The surface covered by this binder combined exposed strands with neighbouring helices and loops, and offered both hydrophobic and charged side chains. It belonged to a nucleotidyltransferase domain-containing protein from an Ignavibacteriota bacterium, and the starting design was a helical minibinder of 89 residues. All structures and binding effects were computed with a model rather than measured.

Target sequence: MERVAPSDDRTATQSATGKRVPSTREEIAAAIISVAKEIGASKAILFGSFARGTEDRRSDVDVVFVQETEERFVQRPDKALRMLYRLIRGRGIDVLIYTPQEFERMLTSGNFFITRVVREGKTLYES

Starting binder: SSGKTPGQLAEEIISEMEEKAARMPAARDFLTAIREGRRRARSPEDLMAILRLIKNYVRSRGVDILNMTQEEVERMVARIDRVIRELAQ

Computed backbone of the complex, before any changes:
Amino acid sequence: MERVAPSDDRTATQSATGKRVPSTREEIAAAIISVAKEIGASKAILFGSFARGTEDRRSDVDVVFVQETEERFVQRPDKALRMLYRLIRGRGIDVLIYTPQEFERMLTSGNFFITRVVREGKTLYES
Amino acid sequence: SSGKTPGQLAEEIISEMEEKAARMPAARDFLTAIREGRRRARSPEDLMAILRLIKNYVRSRGVDILNMTQEEVERMVARIDRVIRELAQ
């Protein structure tokens, strides 16, 4: 995943202080909350190594948004990814978006992935 | 290693998942997304994007929509992660 961070325009986007440092956990959380509000998500859950505090230099930022949407599942992440890549430096980013109905059905059916997300994740935003 | 490129390994995974999705009417959106991604792919980064789409779908819908066992899901996710790492080099 070494060169997963996307376009060259991300390297031109710098913090308000002009420093080029990797985003902190706090900056990552703030970015996720900001995007959740912008896209109208009802919930945002950070999961994976960043949620556990075990991330290394190769770790992606992993996030689930719960969002009412008519978009096809596979198209849903596009806007959130563009926004997050402008706000988060030095990391690959994985986004999944489920509708509230999908999320609830997966939880009640014991879906392995979403159960792990809820168990190990940190809910950063809930409207 | 062993004589297949990371791109060839990616294409194998993508072809396997396209075929599996084609047999499952409930996976129509997944199938469409795979085919669109393949048609547009021009770079290793594009292949990695298709592989991430597959990984995320398999993790969340592999058991209930693609009729996979949990063990098959875990093996496919691990396989995808290895190929993504190789493509990123």

Every change was made to the binder, and each variant was built on and compared with the current lead, initially the starting design.

## Variant 1: Asp29→Tyr + Glu74→Leu

Asp29, in helix 2, formed a salt bridge with target Arg72, while Glu74, in helix 4, grazed target Phe112. The prediction was a regression from the current lead. The variant could not be placed reliably on the target. Tyrosine cannot replace the charge pairing with Arg72, a plausible cost, although Leu74 may have contributed.

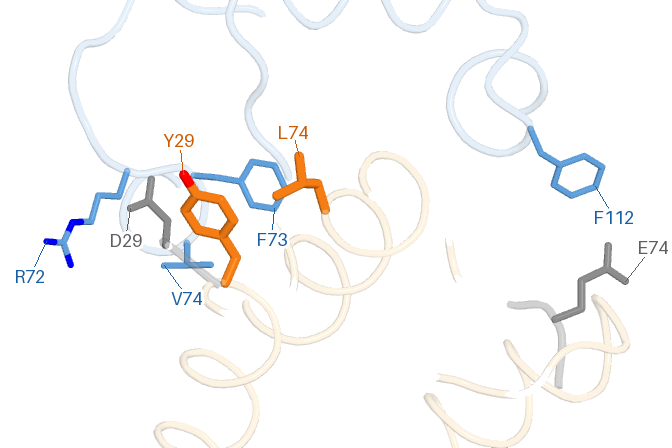
Asp29→Tyr + Glu74→Leu overlaid on the earlier pose near target Arg72 and Phe112, with old side chains gray, new ones orange and target residues blue. These views use one predicted model apiece and draw its polar contacts as dashes; a bond that most other predictions lack is treated as absent in the text.

## Variant 2: Gln70→Glu

Gln70, in helix 4, rested against target Phe112. Given this change, the binder was expected to bind better, and it became the current lead. Glu70 kept the same contact. With shape nearly conserved, the added negative charge may have suited a region that includes target Arg116.

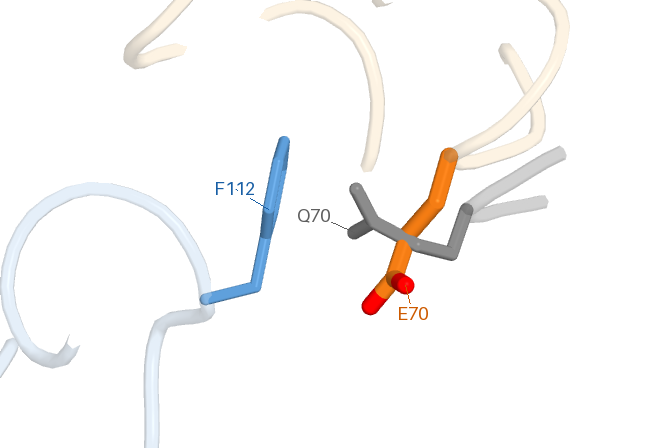
Gln70→Glu beside target Phe112.

## Variant 3: Arg59→Lys + Glu74→Leu

Arg59, in helix 3, lay against target Phe47 and Phe113 and paired with target Asp62. Glu74 now formed a salt bridge with target Arg116. This variant was predicted to bind less avidly than the current lead. No dependable pose emerged. Lysine lacks arginine's flat guanidinium group, which suits aromatic neighbours, and leucine cannot pair with Arg116, so either could have mattered.

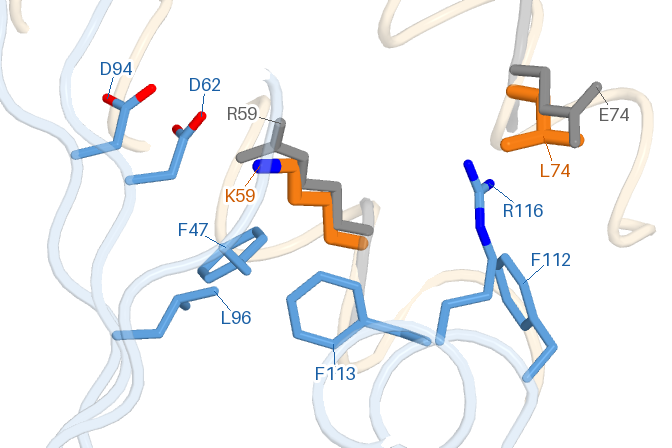
Arg59→Lys + Glu74→Leu with target Phe47, Asp62, Phe113 and Arg116.

## Variant 4: Asn56→Asp + Arg85→Gln

Asn56, in helix 3, touched target Leu96, and Arg85, in helix 4, sat near the like-charged target Arg58. The computed outcome was a large loss. The binding position became uncertain. Aspartate would put a negative charge near hydrophobic Leu96 and acidic Asp94 of the target, possibly outweighing any relief of repulsion at position 85.

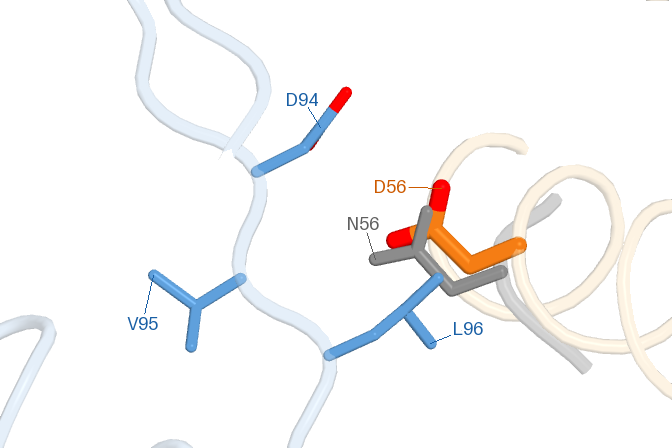
Asn56→Asp near target Asp94, Val95 and Leu96.

## Variant 5: Pro44→Lys

Pro44, at the start of helix 3, had no consistent contact with the target. There was reason to expect neither stronger nor weaker binding, and the change was not kept. Lys44 also stayed clear of the target, which probably explains the indifference.

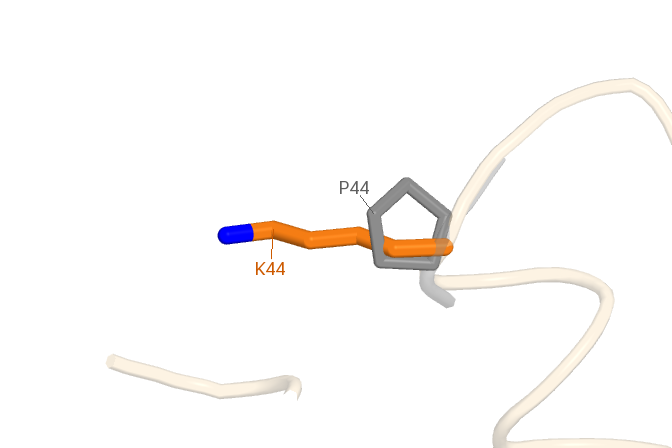
Pro44→Lys, with no target residue close enough to draw.

## Variant 6: Arg52→Glu + Arg85→Phe

Arg52, in helix 3, formed salt bridges with target Asp60 and Asp94, while Arg85 lay near target Arg58. The modelled verdict was greatly reduced binding. The model found no convincing arrangement. Reversing the charge at position 52 would turn attraction into repulsion, a likely cause, though Phe85 was not tested separately.

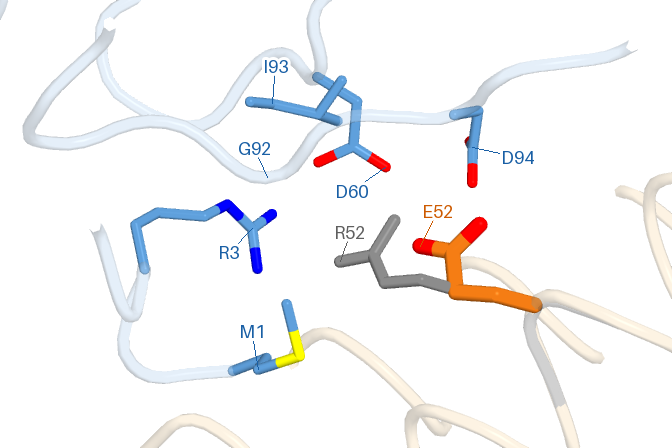
Arg52→Glu overlaid on the earlier pose near target Asp60 and Asp94.

## Variant 7: Arg52→Tyr + Val63→Gln + Glu70→Arg + Ala88→Asp

Arg52 paired with target Asp60 and Asp94. Glu70 leaned on target Phe112, which the loop residue Val63 brushed, and Ala88 made no lasting contact. The prediction was a steep regression. No trustworthy pose remained. Losing the positive charge at 52 and reversing the charge at 70 were both plausible causes.

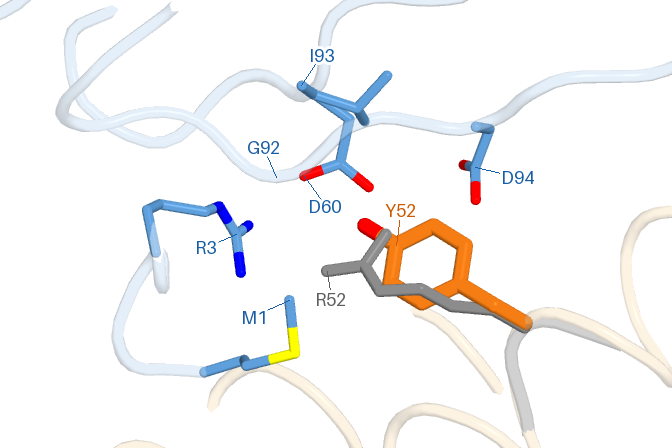
Arg52→Tyr overlaid on the earlier pose near target Asp60, Gly92 and Asp94.

## Variant 8: Gly7→Ala + Glu16→Leu + Gly37→Val + Asp64→Ser

These residues, in helix 1 (7 and 16), helix 2 (37) and a loop (64), had no steady hold on the target. With these changes the binder was expected to bind far better, and it became the current lead. None of the new side chains engaged the target, although binder Arg61 gained a contact with target Phe73. Replacing flexible glycines may have steadied the helices, but the contacts alone did not explain so large a gain.

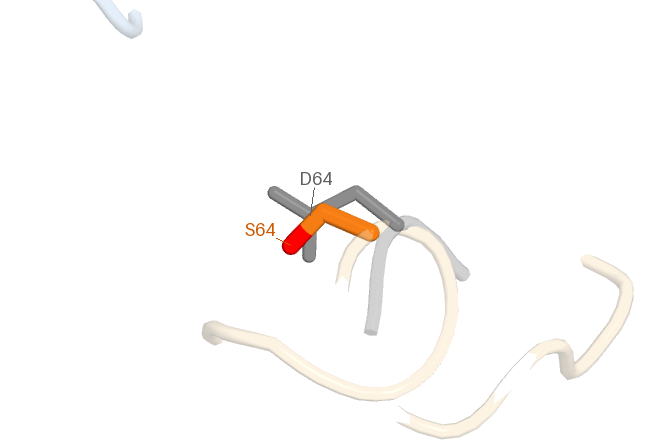
Asp64→Ser, with no target residue close enough to draw.

## Variant 9: Asn56→Ile + Tyr57→Val + Glu70→Pro

Asn56 hydrogen-bonded to target Asp94 and touched Leu96. Tyr57 covered target Phe73 and Val74, and Glu70 met target Phe112. This variant was predicted to bind much less avidly. Its placement was unreliable. Valine offers far less surface than tyrosine, isoleucine loses the side-chain hydrogen bond, and proline can disrupt a helix, so blame could not be assigned.

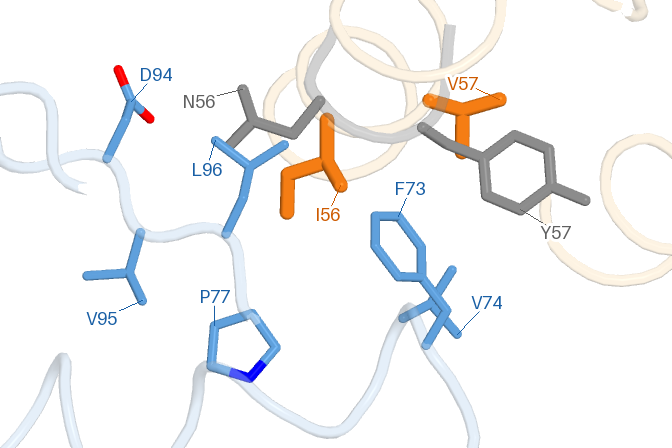
Asn56→Ile + Tyr57→Val near target Phe73, Val74, Asp94 and Leu96.

## Variant 10: Arg52→Val + Lys55→Tyr + Arg59→Leu + Arg61→Leu

These helix 3 residues all formed salt bridges with the target: Arg52 with Asp60 and Asp94, Lys55 with Asp94, Arg59 with Asp62, and Arg61 with Glu102. The predicted outcome was a heavy loss. The binder no longer docked convincingly, presumably because neutral side chains left the target's acidic groups without partners.

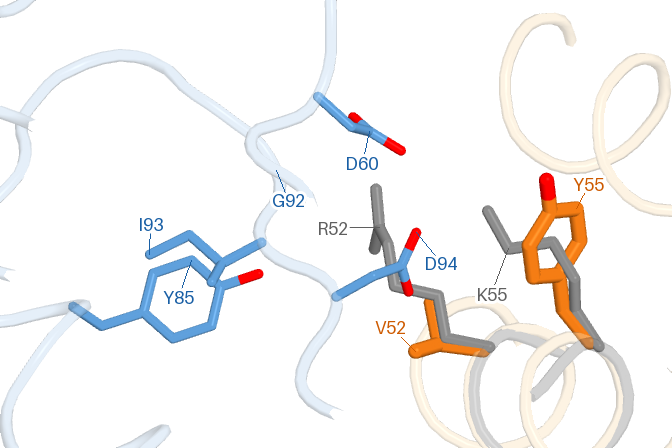
Arg52→Val + Lys55→Tyr overlaid on the earlier pose near target Asp60 and Asp94.

## Variant 11: Arg52→Glu + Asn56→Asp + Arg59→Ala + Ser60→Ala

Arg52 and Asn56 both engaged target Asp94, and Arg59 reached target Phe47, Asp62 and Phe113. Ser60 touched target Phe73 and hydrogen-bonded to target Tyr98. There was reason to expect much weaker binding. No pose could be trusted. The new acids probably repelled the target's aspartates, while the alanines gave up both polar and aromatic contacts.

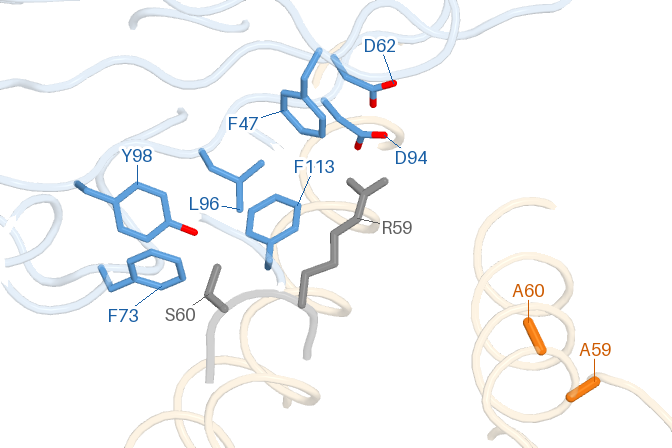
Ser60→Ala + Arg59→Ala near target Phe47, Asp62, Tyr98 and Phe113.

## Variant 12: Arg61→His + Arg85→Asp

Arg61 touched target Phe73 and paired with target Glu102, but also approached the like-charged target Arg76. Arg85 had no persistent contact in this lead. The computed verdict was improved binding, and both changes were kept. His61 retained Phe73, while Asp85 made no steady contact. A largely neutral histidine may have removed enough repulsion to offset the lost salt bridge, though its effect was not isolated.

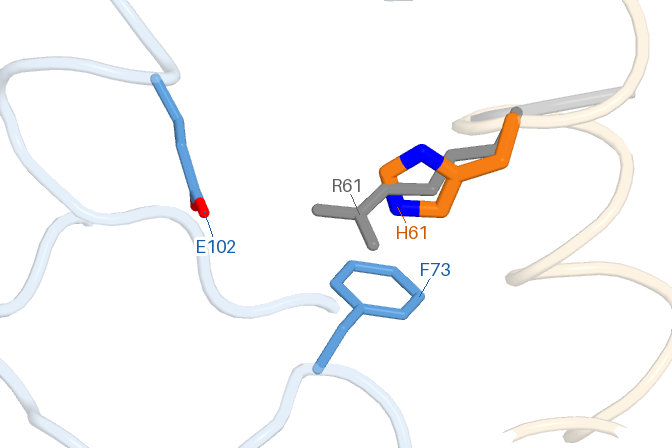
Arg61→His with target Phe73 and Glu102.

## Variant 13: Ser2→Pro + Gln8→Glu + Phe30→Met + Glu72→Gln

Only Phe30, in helix 2, reached the target, just brushing Val74. The prediction was essentially no change, so the current lead stayed. Met30 made the same marginal contact. Elsewhere, binder Asp29 lost its salt bridge to target Arg72 but met target Val74, binder Val63 met target Phe112, and binder Arg52 lost its packing against target Asp94. These shifts may have balanced out.

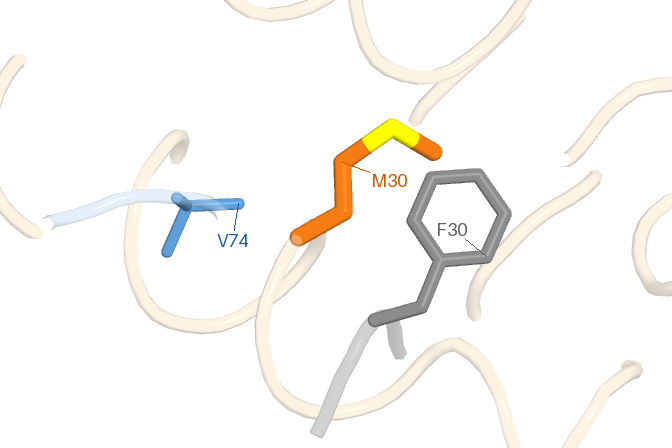
Phe30→Met beside target Val74.

## Variant 14: Arg52→His + Glu70→Asn + Glu74→Phe

Arg52 paired with target Asp60 and Asp94, Glu70 touched target Phe112, and Glu74 paired with target Arg116. Given these changes, the binder was expected to bind far worse. The pose shifted, with His52 now hydrogen-bonding to the backbone of target Val95 and touching Leu96. Asn70 and Phe74 made no steady contact, and binder Lys55 lost its salt bridge to target Asp94. The charge pairs had probably held the binder in register.

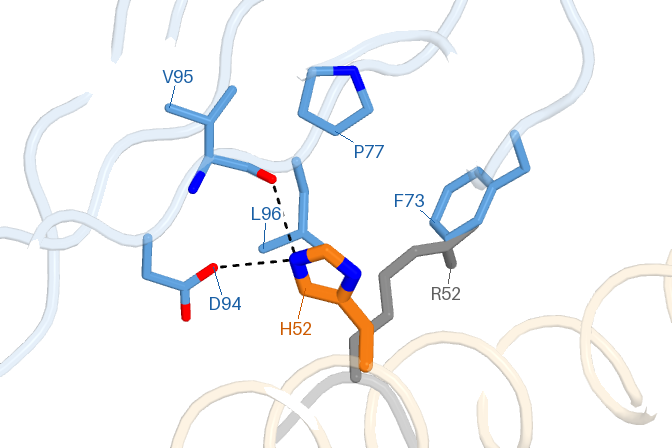
Arg52→His near target Asp94, Val95 and Leu96, with the old binder overlaid on the new pose.

## Variant 15: Arg59→Val

Arg59 lay against target Phe47 and Phe113. This variant was predicted to bind less avidly than the current lead. Val59 kept Phe113 and made a backbone hydrogen bond to target Asn111, but lost Phe47, and binder Glu70 lost target Phe112. Valine was apparently too short to span both aromatic rings.

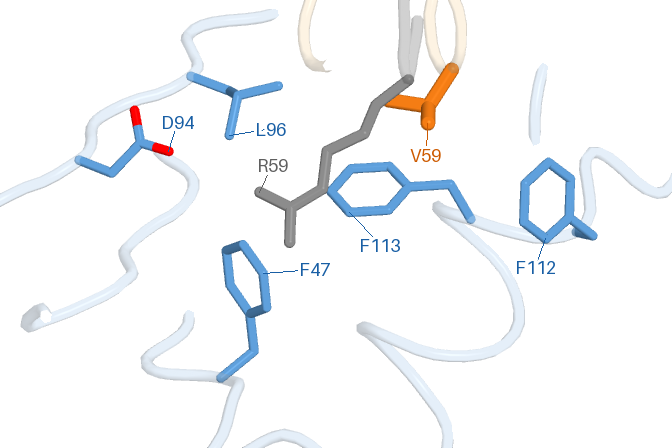
Arg59→Val with target Phe47, Phe112 and Phe113.

## Variant 16: Gln8→Asp + Asn56→Thr + Asp85→Arg

Asn56 hydrogen-bonded to target Asp94 and touched Leu96, whereas Gln8 and Asp85 had no regular partner. The modelled outcome was a gain, and this became the current lead. Thr56 kept Leu96 without the hydrogen bond, and the restored Arg85 lay against target Arg58 despite their like charges. Asp8 stayed clear. Binder Lys55 replaced Arg52 in packing against target Asp94, and binder Val63 met target Phe112. Threonine's methyl group may have suited Leu96, but no single change could be credited.

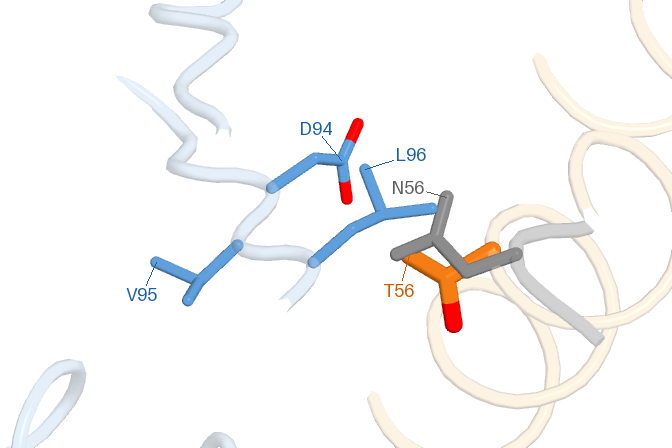
Asn56→Thr near target Asp94, Val95 and Leu96.

## Variant 17: Asp29→Arg

Asp29 lay against target Arg72 and formed a salt bridge with it. There was reason to expect much weaker binding. Arg29 found no stable partner, binder Arg52 lost target Gly92, and binder Tyr57 lost target Val74. Repulsion from Arg72 probably loosened the wider interface.

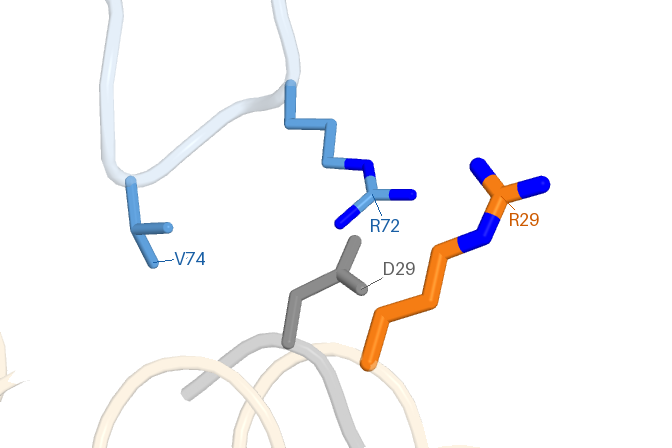
Asp29→Arg near target Arg72 and Val74.

## Variant 18: Ser15→Ala + Phe30→Met

Ser15, in helix 1, had no steady target contact, and Phe30 skimmed target Val74. The predicted verdict was sharply reduced binding. Ala15 and Met30 behaved like their predecessors, but binder Arg52 lost target Gly92 and binder Arg85 no longer rested on target Arg58. The contacts did not explain a drop this large, and Met30 had earlier been tolerated alongside other changes.

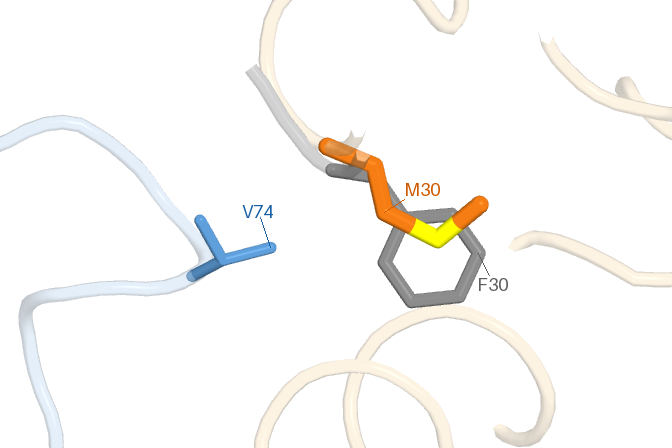
Phe30→Met beside target Val74.

## What the target favored

The best design was variant 16, predicted to bind far better than the start, with a confidently modelled interface. It carried Gly7→Ala + Gln8→Asp + Glu16→Leu + Gly37→Val + Asn56→Thr + Arg61→His + Asp64→Ser + Gln70→Glu.

Final binder: SSGKTPADLAEEIISLMEEKAARMPAARDFLTAIREVRRRARSPEDLMAILRLIKTYVRSHGVSILNMTEEEVERMVARIDRVIRELAQ

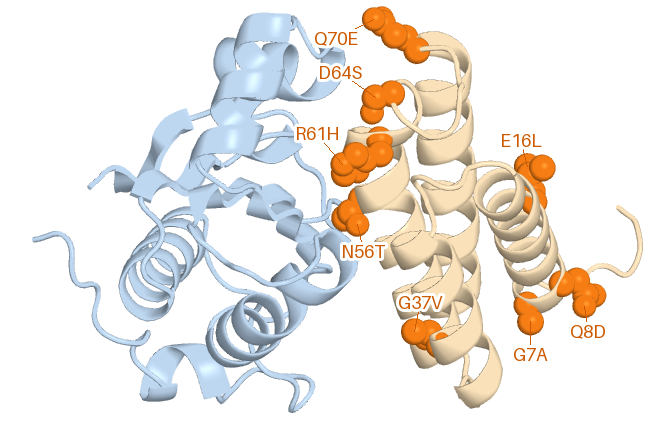
The final complex, with the target pale blue, the binder pale orange and side chains that differ from the start as orange spheres.

The predictions favored an interface centred on binder helix 3. Positive side chains at 52 and 55 faced target Asp60 and Asp94, and a long arginine at 59 reached target Phe47, Phe113 and Asp62. Between them, a small neutral residue at 56 suited target Leu96. Binder Ala33, Leu53, Tyr57 and His61 covered the hydrophobic patch of target Phe73 and Val74, while Ser60 hydrogen-bonded to target Tyr98.

On the flanks, the predictions favored acids: binder Asp29 for target Arg72, Glu74 for target Arg116, and Glu70 beside target Phe112, which binder Val63 and Val73 also touched. Changes away from the interface could matter too, possibly through the fold. The clearest things to avoid, from single changes, were a positive charge at 29 and a short side chain at 59. Combined changes also argued against losing Arg52 or Glu74, or placing an acid at 56.